The target is a bacterial type II toxin-antitoxin system toxin of the RelE/ParE family.

Target sequence: MQFIETELFTEDVKKLLDDDEYHKLQVFMAQHPDCGDVIQETGGLRKMRWGARGKGKRSGVRIIYFHRSQRYEIRLLLIYQKGIKDDLTLQEKAVLRMLNERW

Starting antibody Fv: VH: QVQLVQSGAEVKKPGSSVKVSCKASGYTFTKYSIEWVRQAPGQGLEWMGIIAPIFNIADYNQRFKGRVTITADESTSTAYMELSSLRSEDTAVYYCARTGEENDAPLALWGQGTLVTVSS VL: DIVMTQTPLSLSVTPGQPASISCRSSQSLLDSDGKNYLHWYLQKPGQSPQLLIYEASNRASGVPDRFSGSGSGTDFTLKISRVEAEDVGVYYCMQNLELPSTFGQGTKLEIK

Every structure here, and every verdict on whether a mutation strengthens, weakens or preserves binding, is computed rather than measured.

Is the interaction with the target likely to be reinforced by L:p.Asp31His, in CDR-L1? Yes, it is predicted to be greatly reinforced. L:Asp31 sits close to Glu41, one negative charge beside another (H: and L: mark the antibody's heavy and light chains, target residues have no prefix, and each chain is numbered sequentially). Histidine removes that pairing and rests against Leu90, although H:Thr30 loses its hold on Ile84. Relief of repulsion and the new packing probably both help. This variant becomes the parent sequence.

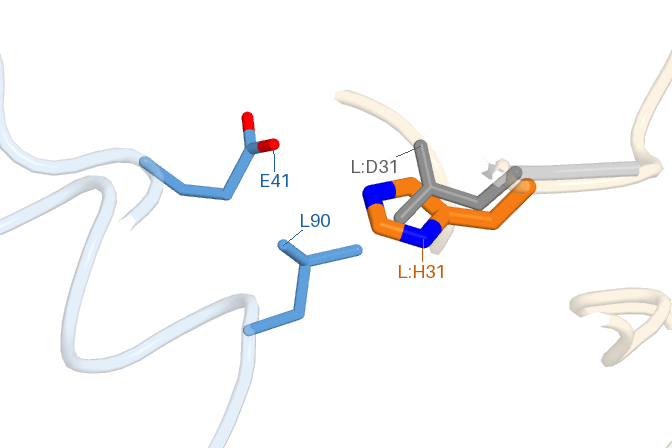
L:p.Asp31His beside Glu41 and Leu90, with the old side chain in gray, the new one in orange and target residues in blue. The close-ups each come from a single predicted structure, whose polar contacts are dashed; the description keeps to bonds found in a majority of the models.

Is binding lost with H:p.Lys31Gln, in CDR-H1? No, it is expected to be preserved. Glutamine keeps the backbone hydrogen bond to Lys85 and adds bonds to Ile84 and Asp86 in the same target loop. H:Thr30 regains its bond to Ile84, while L:His31 leaves Leu90. A busier interface need not be a better one, perhaps because polar groups must give up water to pair with each other. The parent sequence stays.

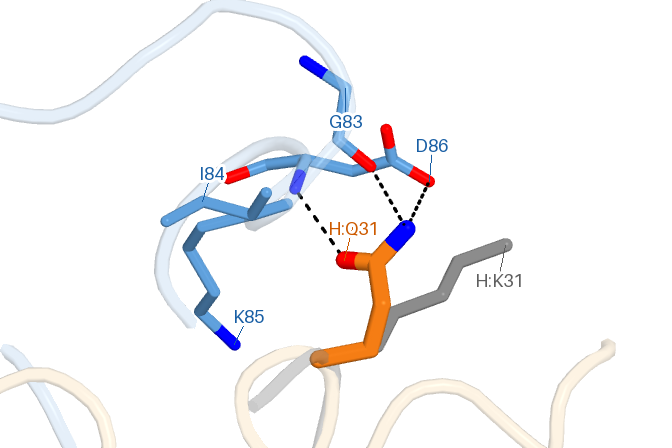
H:p.Lys31Gln with the target loop from Gly83 to Asp86.

Would you say H:p.Ile57Val, in CDR-H2, pushes affinity up or down? Neither direction, the prediction suggests. Valine lies against Val95 and Leu99 on a target helix just as isoleucine does, so the extra carbon seems dispensable. With nothing gained, isoleucine remains.

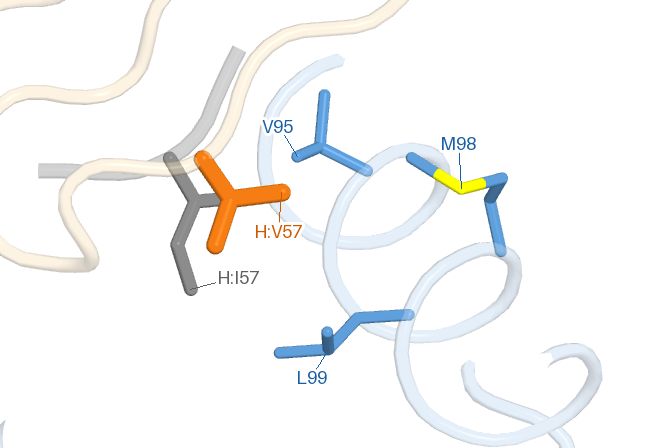
H:p.Ile57Val with Val95, Met98 and Leu99.

Is L:p.Tyr37Trp, in CDR-L1, likely to reinforce the interaction? No, the modelled interaction is undermined. Either ring meets Leu90, but with tryptophan present, L:His31 no longer does. The larger ring may disturb its neighbour while adding nothing of its own, and tyrosine is kept.

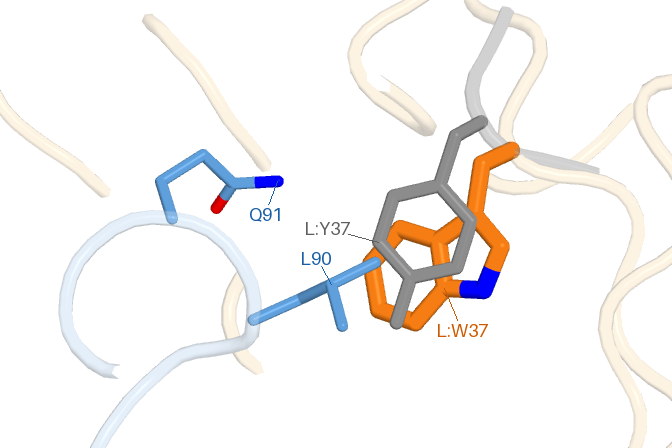
L:p.Tyr37Trp with Leu90 and Gln91.

Do we lose binding with H:p.Ser33Thr, in CDR-H1? Yes, predicted binding declines. Serine sits against Glu92 and hydrogen-bonds to it; threonine keeps the contact without the bond. Threonine has a hydroxyl too, but its added methyl group may keep that hydroxyl from pointing the right way. The mutation is dropped.

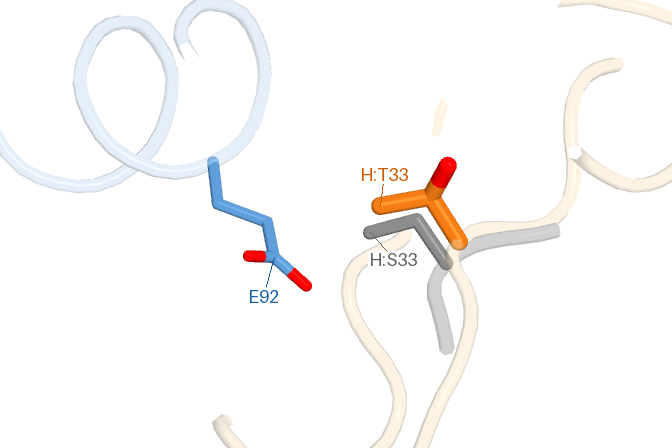
H:p.Ser33Thr beside Glu92.

And does H:p.Ser33Gly push affinity up or down? Down, by the computation. Glycine has no side chain to bond with Glu92 and hardly reaches it. A larger and a smaller residue have now each given up the serine's hydrogen bond, which points to that bond as the thing that matters. Serine stays.

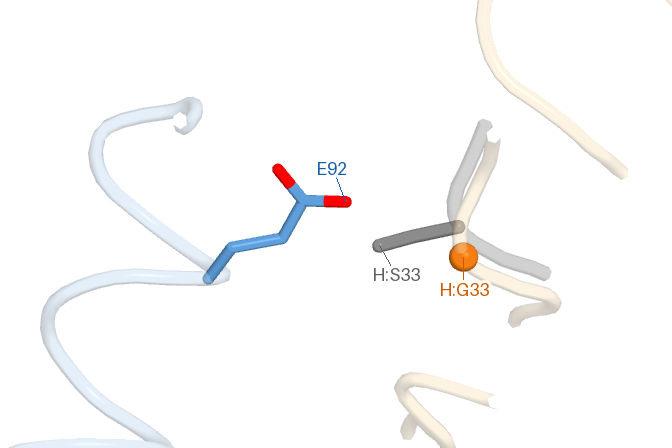
H:p.Ser33Gly beside Glu92.

Should we expect H:p.Phe55Gln, in CDR-H2, to reinforce the interaction? No, it is predicted to be severely undermined. In the parent sequence, phenylalanine nestles among Ile64, Leu78, Leu88 and Leu96. The variant cannot be placed reliably on the target, so we have no new contacts to read, but a polar amide is presumably a poor match for so greasy a patch. We keep phenylalanine.

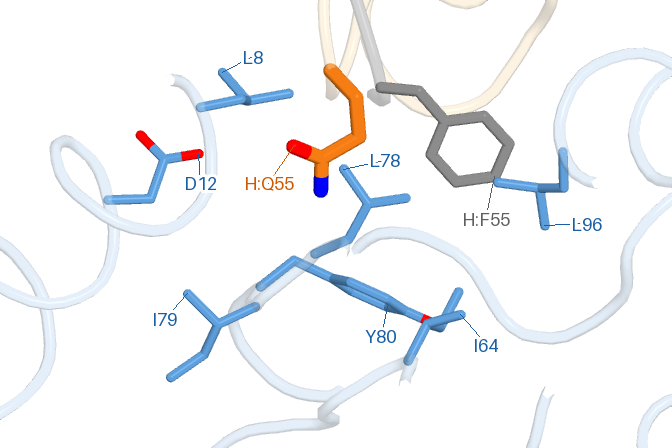
H:p.Phe55Gln laid onto the parent's pose, with target residues including Ile64, Leu78, Tyr80 and Leu96.

Is binding lost with H:p.Ala52Leu, also in CDR-H2? No, the prediction is a gain. Alanine only grazes Glu92, whereas leucine reaches across to lie against Glu92 and Val95. Its neighbours adjust: H:Phe55 trades Leu88 and Leu96 for Tyr80, H:Asp59 picks up Val95, and H:Thr30 bonds to the backbone of Ile84. The likely lesson is that a nonpolar side chain fills spare room beside the helix. This variant is now the parent sequence.

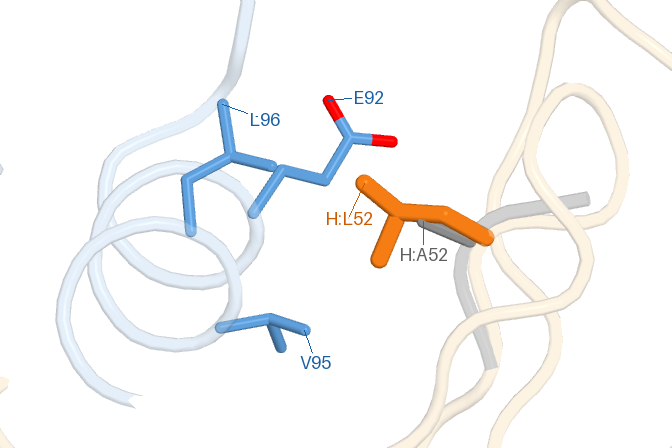
H:p.Ala52Leu with Glu92, Val95 and Leu96.

Which way do you think H:p.Lys31Trp moves affinity? Down, as modelled. Tryptophan bonds to the backbone of Gly83 and leans on Ile84, but the backbone bond to Lys85 disappears, as does the bond from H:Thr30 to Ile84. The tolerated glutamine variant has those bonds, so the bulky ring may be upsetting the fit between the two loops. Lysine is retained.

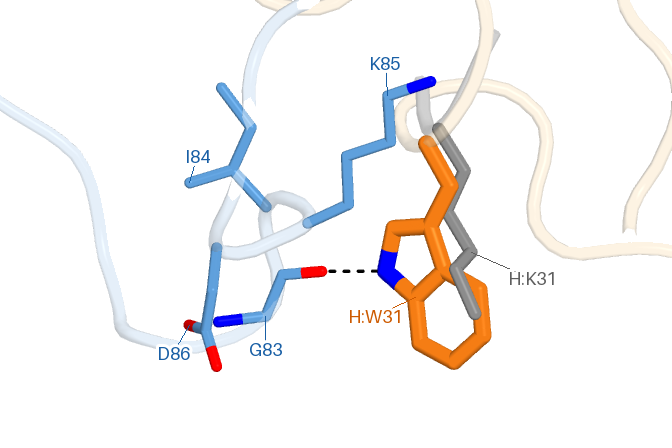
H:p.Lys31Trp with Gly83, Ile84, Lys85 and Asp86.

Is the interaction likely to be reinforced by H:p.Ile57Met? No, it is expected to weaken. In the current parent sequence isoleucine touches Val95, and methionine extends to Leu99 as well, so the contacts do not explain the decline. Since valine is tolerated, this spot may prefer a compact, branched side chain to a long, flexible one. Isoleucine stays.

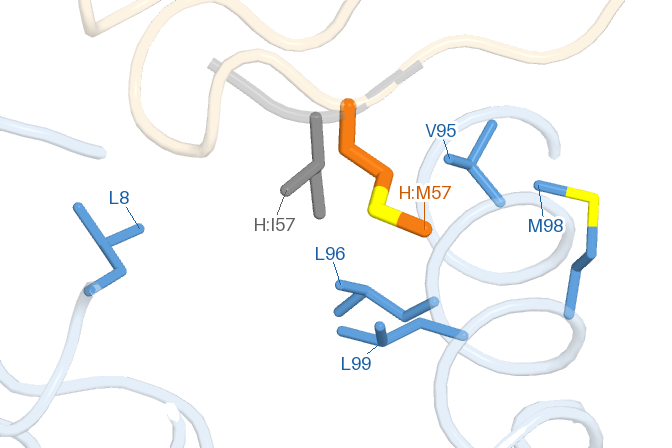
H:p.Ile57Met with Leu8, Val95, Leu96, Met98 and Leu99.

Does L:p.Tyr37Lys cost us binding? No, computed binding is preserved. Lysine contacts Leu90 as tyrosine does, plausibly through the hydrocarbon part of its side chain. Set beside the tryptophan round, this suggests that a ring is optional here and that extra bulk is the hazard. The parent sequence is unchanged.

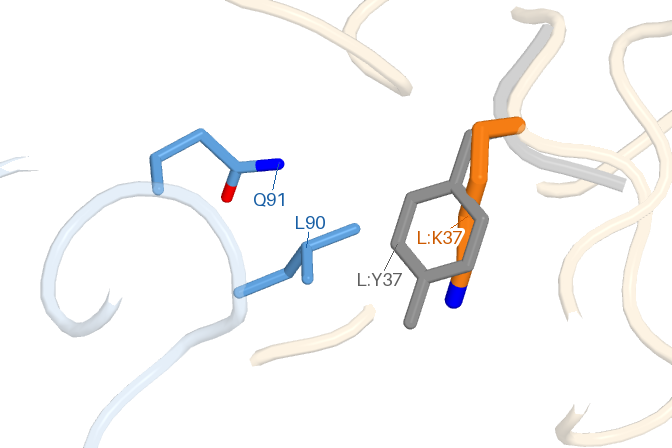
L:p.Tyr37Lys with Leu90 and Gln91.

What is your opinion of H:p.Phe55Val: affinity up or down? Predicted affinity goes down. Valine holds on to Leu78 but exchanges Tyr80 for Leu8. Around it, H:Leu52 gains Leu96, H:Ile54 swaps Ile84 for Leu78, and H:Lys31 gains a backbone bond with Ile84, while H:Asp59 leaves Val95 and L:His31 loses a hydrogen bond it makes to Glu41 in the parent sequence. Being nonpolar seems to spare valine the larger penalty of glutamine, but it probably cannot fill the space of a ring. We set it aside.

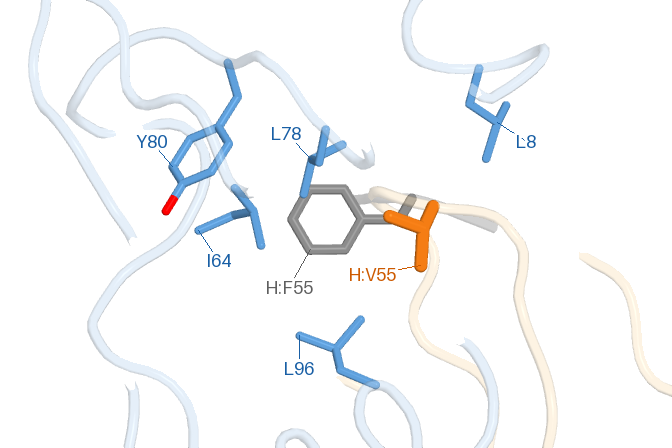
H:p.Phe55Val with Leu8, Ile64, Leu78, Tyr80 and Leu96.

Might H:p.Ile50Thr, in CDR-H2, reinforce the interaction? No, the computation has it undermined. Isoleucine only brushes Gln91 and Val95, and threonine only Val95; the bond from L:His31 to Glu41 also goes. Such faint direct contacts explain little, and isoleucine may serve mainly to support the surrounding loops. It stays in place.

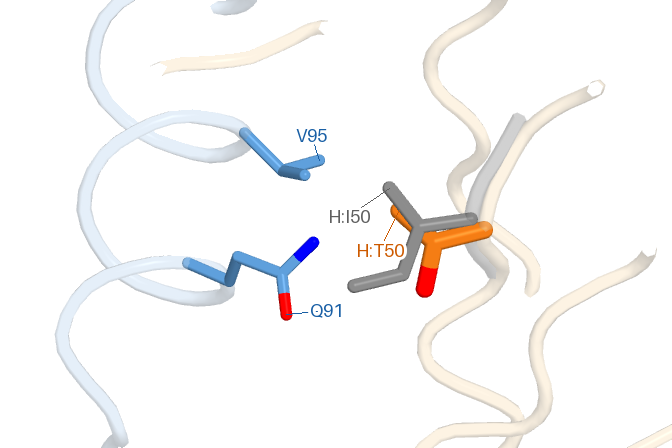
H:p.Ile50Thr with Gln91 and Val95.

Is binding lost with H:p.Leu52Arg? Yes, predicted binding falls steeply. Leucine fits against Glu92 and Val95, and you might expect arginine to pair with the glutamate, yet no trustworthy model of the complex emerges. A space that suits leucine better than alanine may simply be too confined for a long, charged side chain. Leucine is kept.

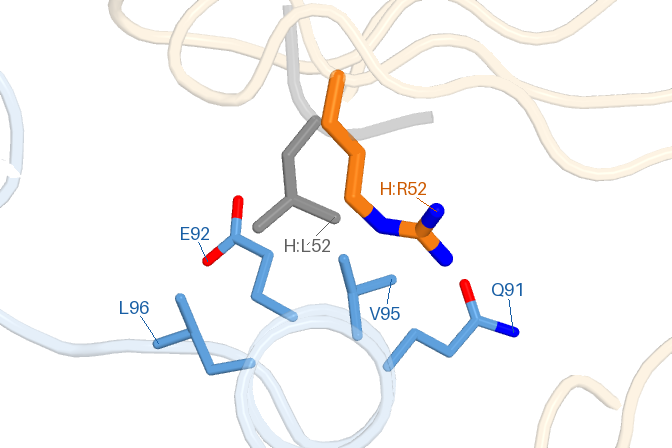
H:p.Leu52Arg with Gln91, Glu92, Val95 and Leu96.

Would you expect H:p.Tyr32Lys, in CDR-H1, to push affinity up or down? Up, according to the prediction. Tyrosine makes only glancing contact with Lys85 and Glu92, whereas lysine forms a salt bridge with Asp86. Next door, H:Lys31 now settles against Asp86 and bonds with it backbone to backbone. A complementary charge appears to put an underused position to work and draw the loops together. We carry this variant forward as the parent sequence.

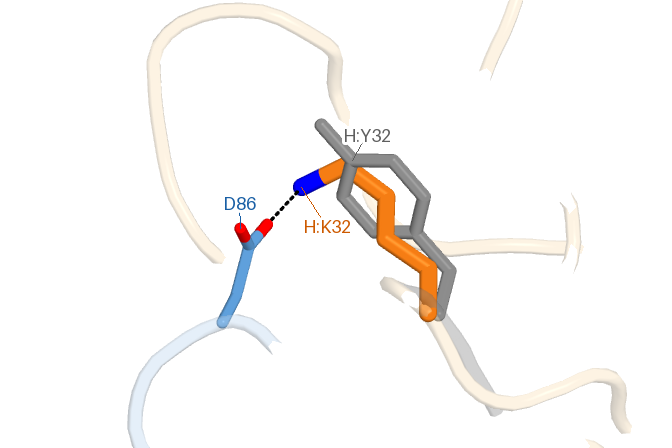
H:p.Tyr32Lys beside Asp86.

On this new background, is H:p.Phe55Val likely to reinforce the interaction? No, the modelled interaction is again undermined. Valine once more keeps Leu78 and trades Tyr80 for Leu8, and H:Asp59 loses Val95. Fresh contacts from H:Lys31 to Lys85, H:Leu52 to Leu96 and H:Ile54 to Leu78 apparently cannot make up for the ring. Phenylalanine remains.

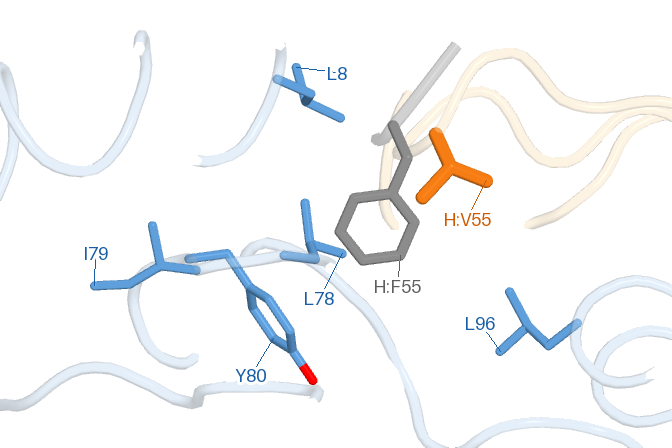
H:p.Phe55Val with Leu8, Leu78, Ile79, Tyr80 and Leu96.

Do we lose binding with H:p.Ser33Lys? Yes, it is predicted to decline sharply. Rather than pairing with Glu92, lysine bonds to Thr89 and Gln91, abandoning the serine's hydrogen bonds and packing. H:Thr30 and H:Lys31 also lose their bonds to the loop from Ile84 to Asp86, although H:Phe55 gains Leu88 and H:Ile57 gains Leu96. The long side chain probably dislodges CDR-H1, which would explain why it costs more than threonine or glycine. The parent sequence stands.

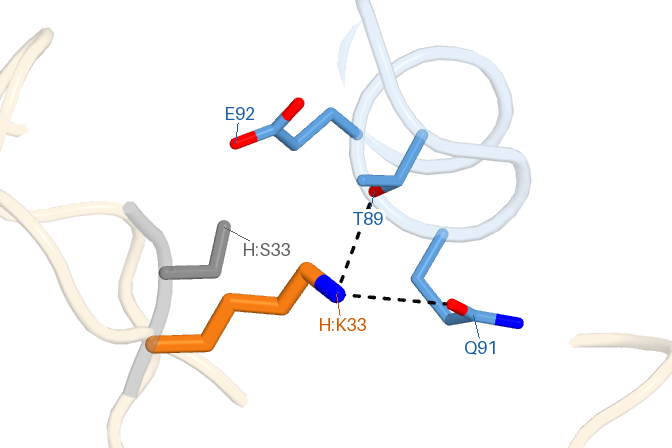
H:p.Ser33Lys with Thr89, Gln91 and Glu92.

The best design from these rounds combines L:p.Asp31His, H:p.Ala52Leu and H:p.Tyr32Lys. It is predicted to bind far better than the starting antibody, and its interface is modelled with confidence.

Final sequence: VH: QVQLVQSGAEVKKPGSSVKVSCKASGYTFTKKSIEWVRQAPGQGLEWMGIILPIFNIADYNQRFKGRVTITADESTSTAYMELSSLRSEDTAVYYCARTGEENDAPLALWGQGTLVTVSS VL: DIVMTQTPLSLSVTPGQPASISCRSSQSLLHSDGKNYLHWYLQKPGQSPQLLIYEASNRASGVPDRFSGSGSGTDFTLKISRVEAEDVGVYYCMQNLELPSTFGQGTKLEIK

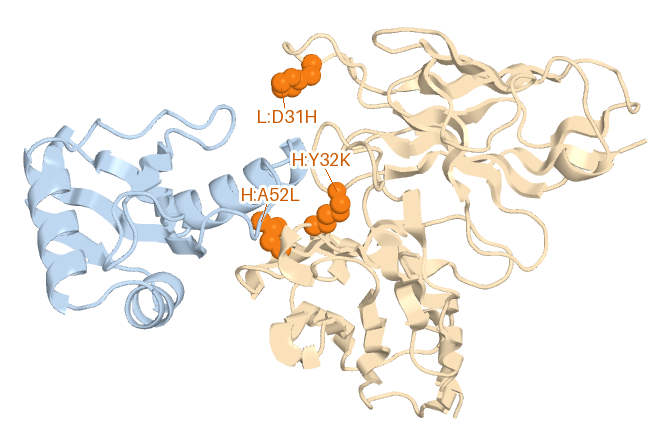
The whole final complex, with the target in pale blue, the binder in pale orange and side chains that differ from the start as orange spheres.

So what does this target want from a binder? At its acidic residues, the predictions favor well-matched partners: serine at H:33 to hydrogen-bond with Glu92, lysine at H:32 to pair with Asp86, and histidine at L:31 to bond with Glu41 while touching Leu90. Along the loop from Ile84 to Asp86, they favor keeping the backbone bonding of H:Thr30 and H:Lys31, with glutamine an acceptable substitute at H:31.

On the nonpolar surfaces, they favor phenylalanine at H:55 against Leu78 and Tyr80, leucine at H:52 and isoleucine or valine at H:57 against Val95, and isoleucine nearby at H:50. Either tyrosine or lysine at L:37 can cover Leu90. H:Ile54, H:Asp59, H:Asp104, L:Asn96 and L:Leu99 complete the modelled interface, though no round tests them.

What should you avoid? The predictions argue against a negative charge beside Glu41, a small or polar residue at H:55, tryptophan at H:31 or L:37, methionine at H:57, threonine at H:50, and replacing H:Ser33. They also warn against adding a positive charge merely because an acid is near: it pays off facing Asp86 in its loop, but is heavily penalized at H:33 and H:52, facing Glu92 on the helix.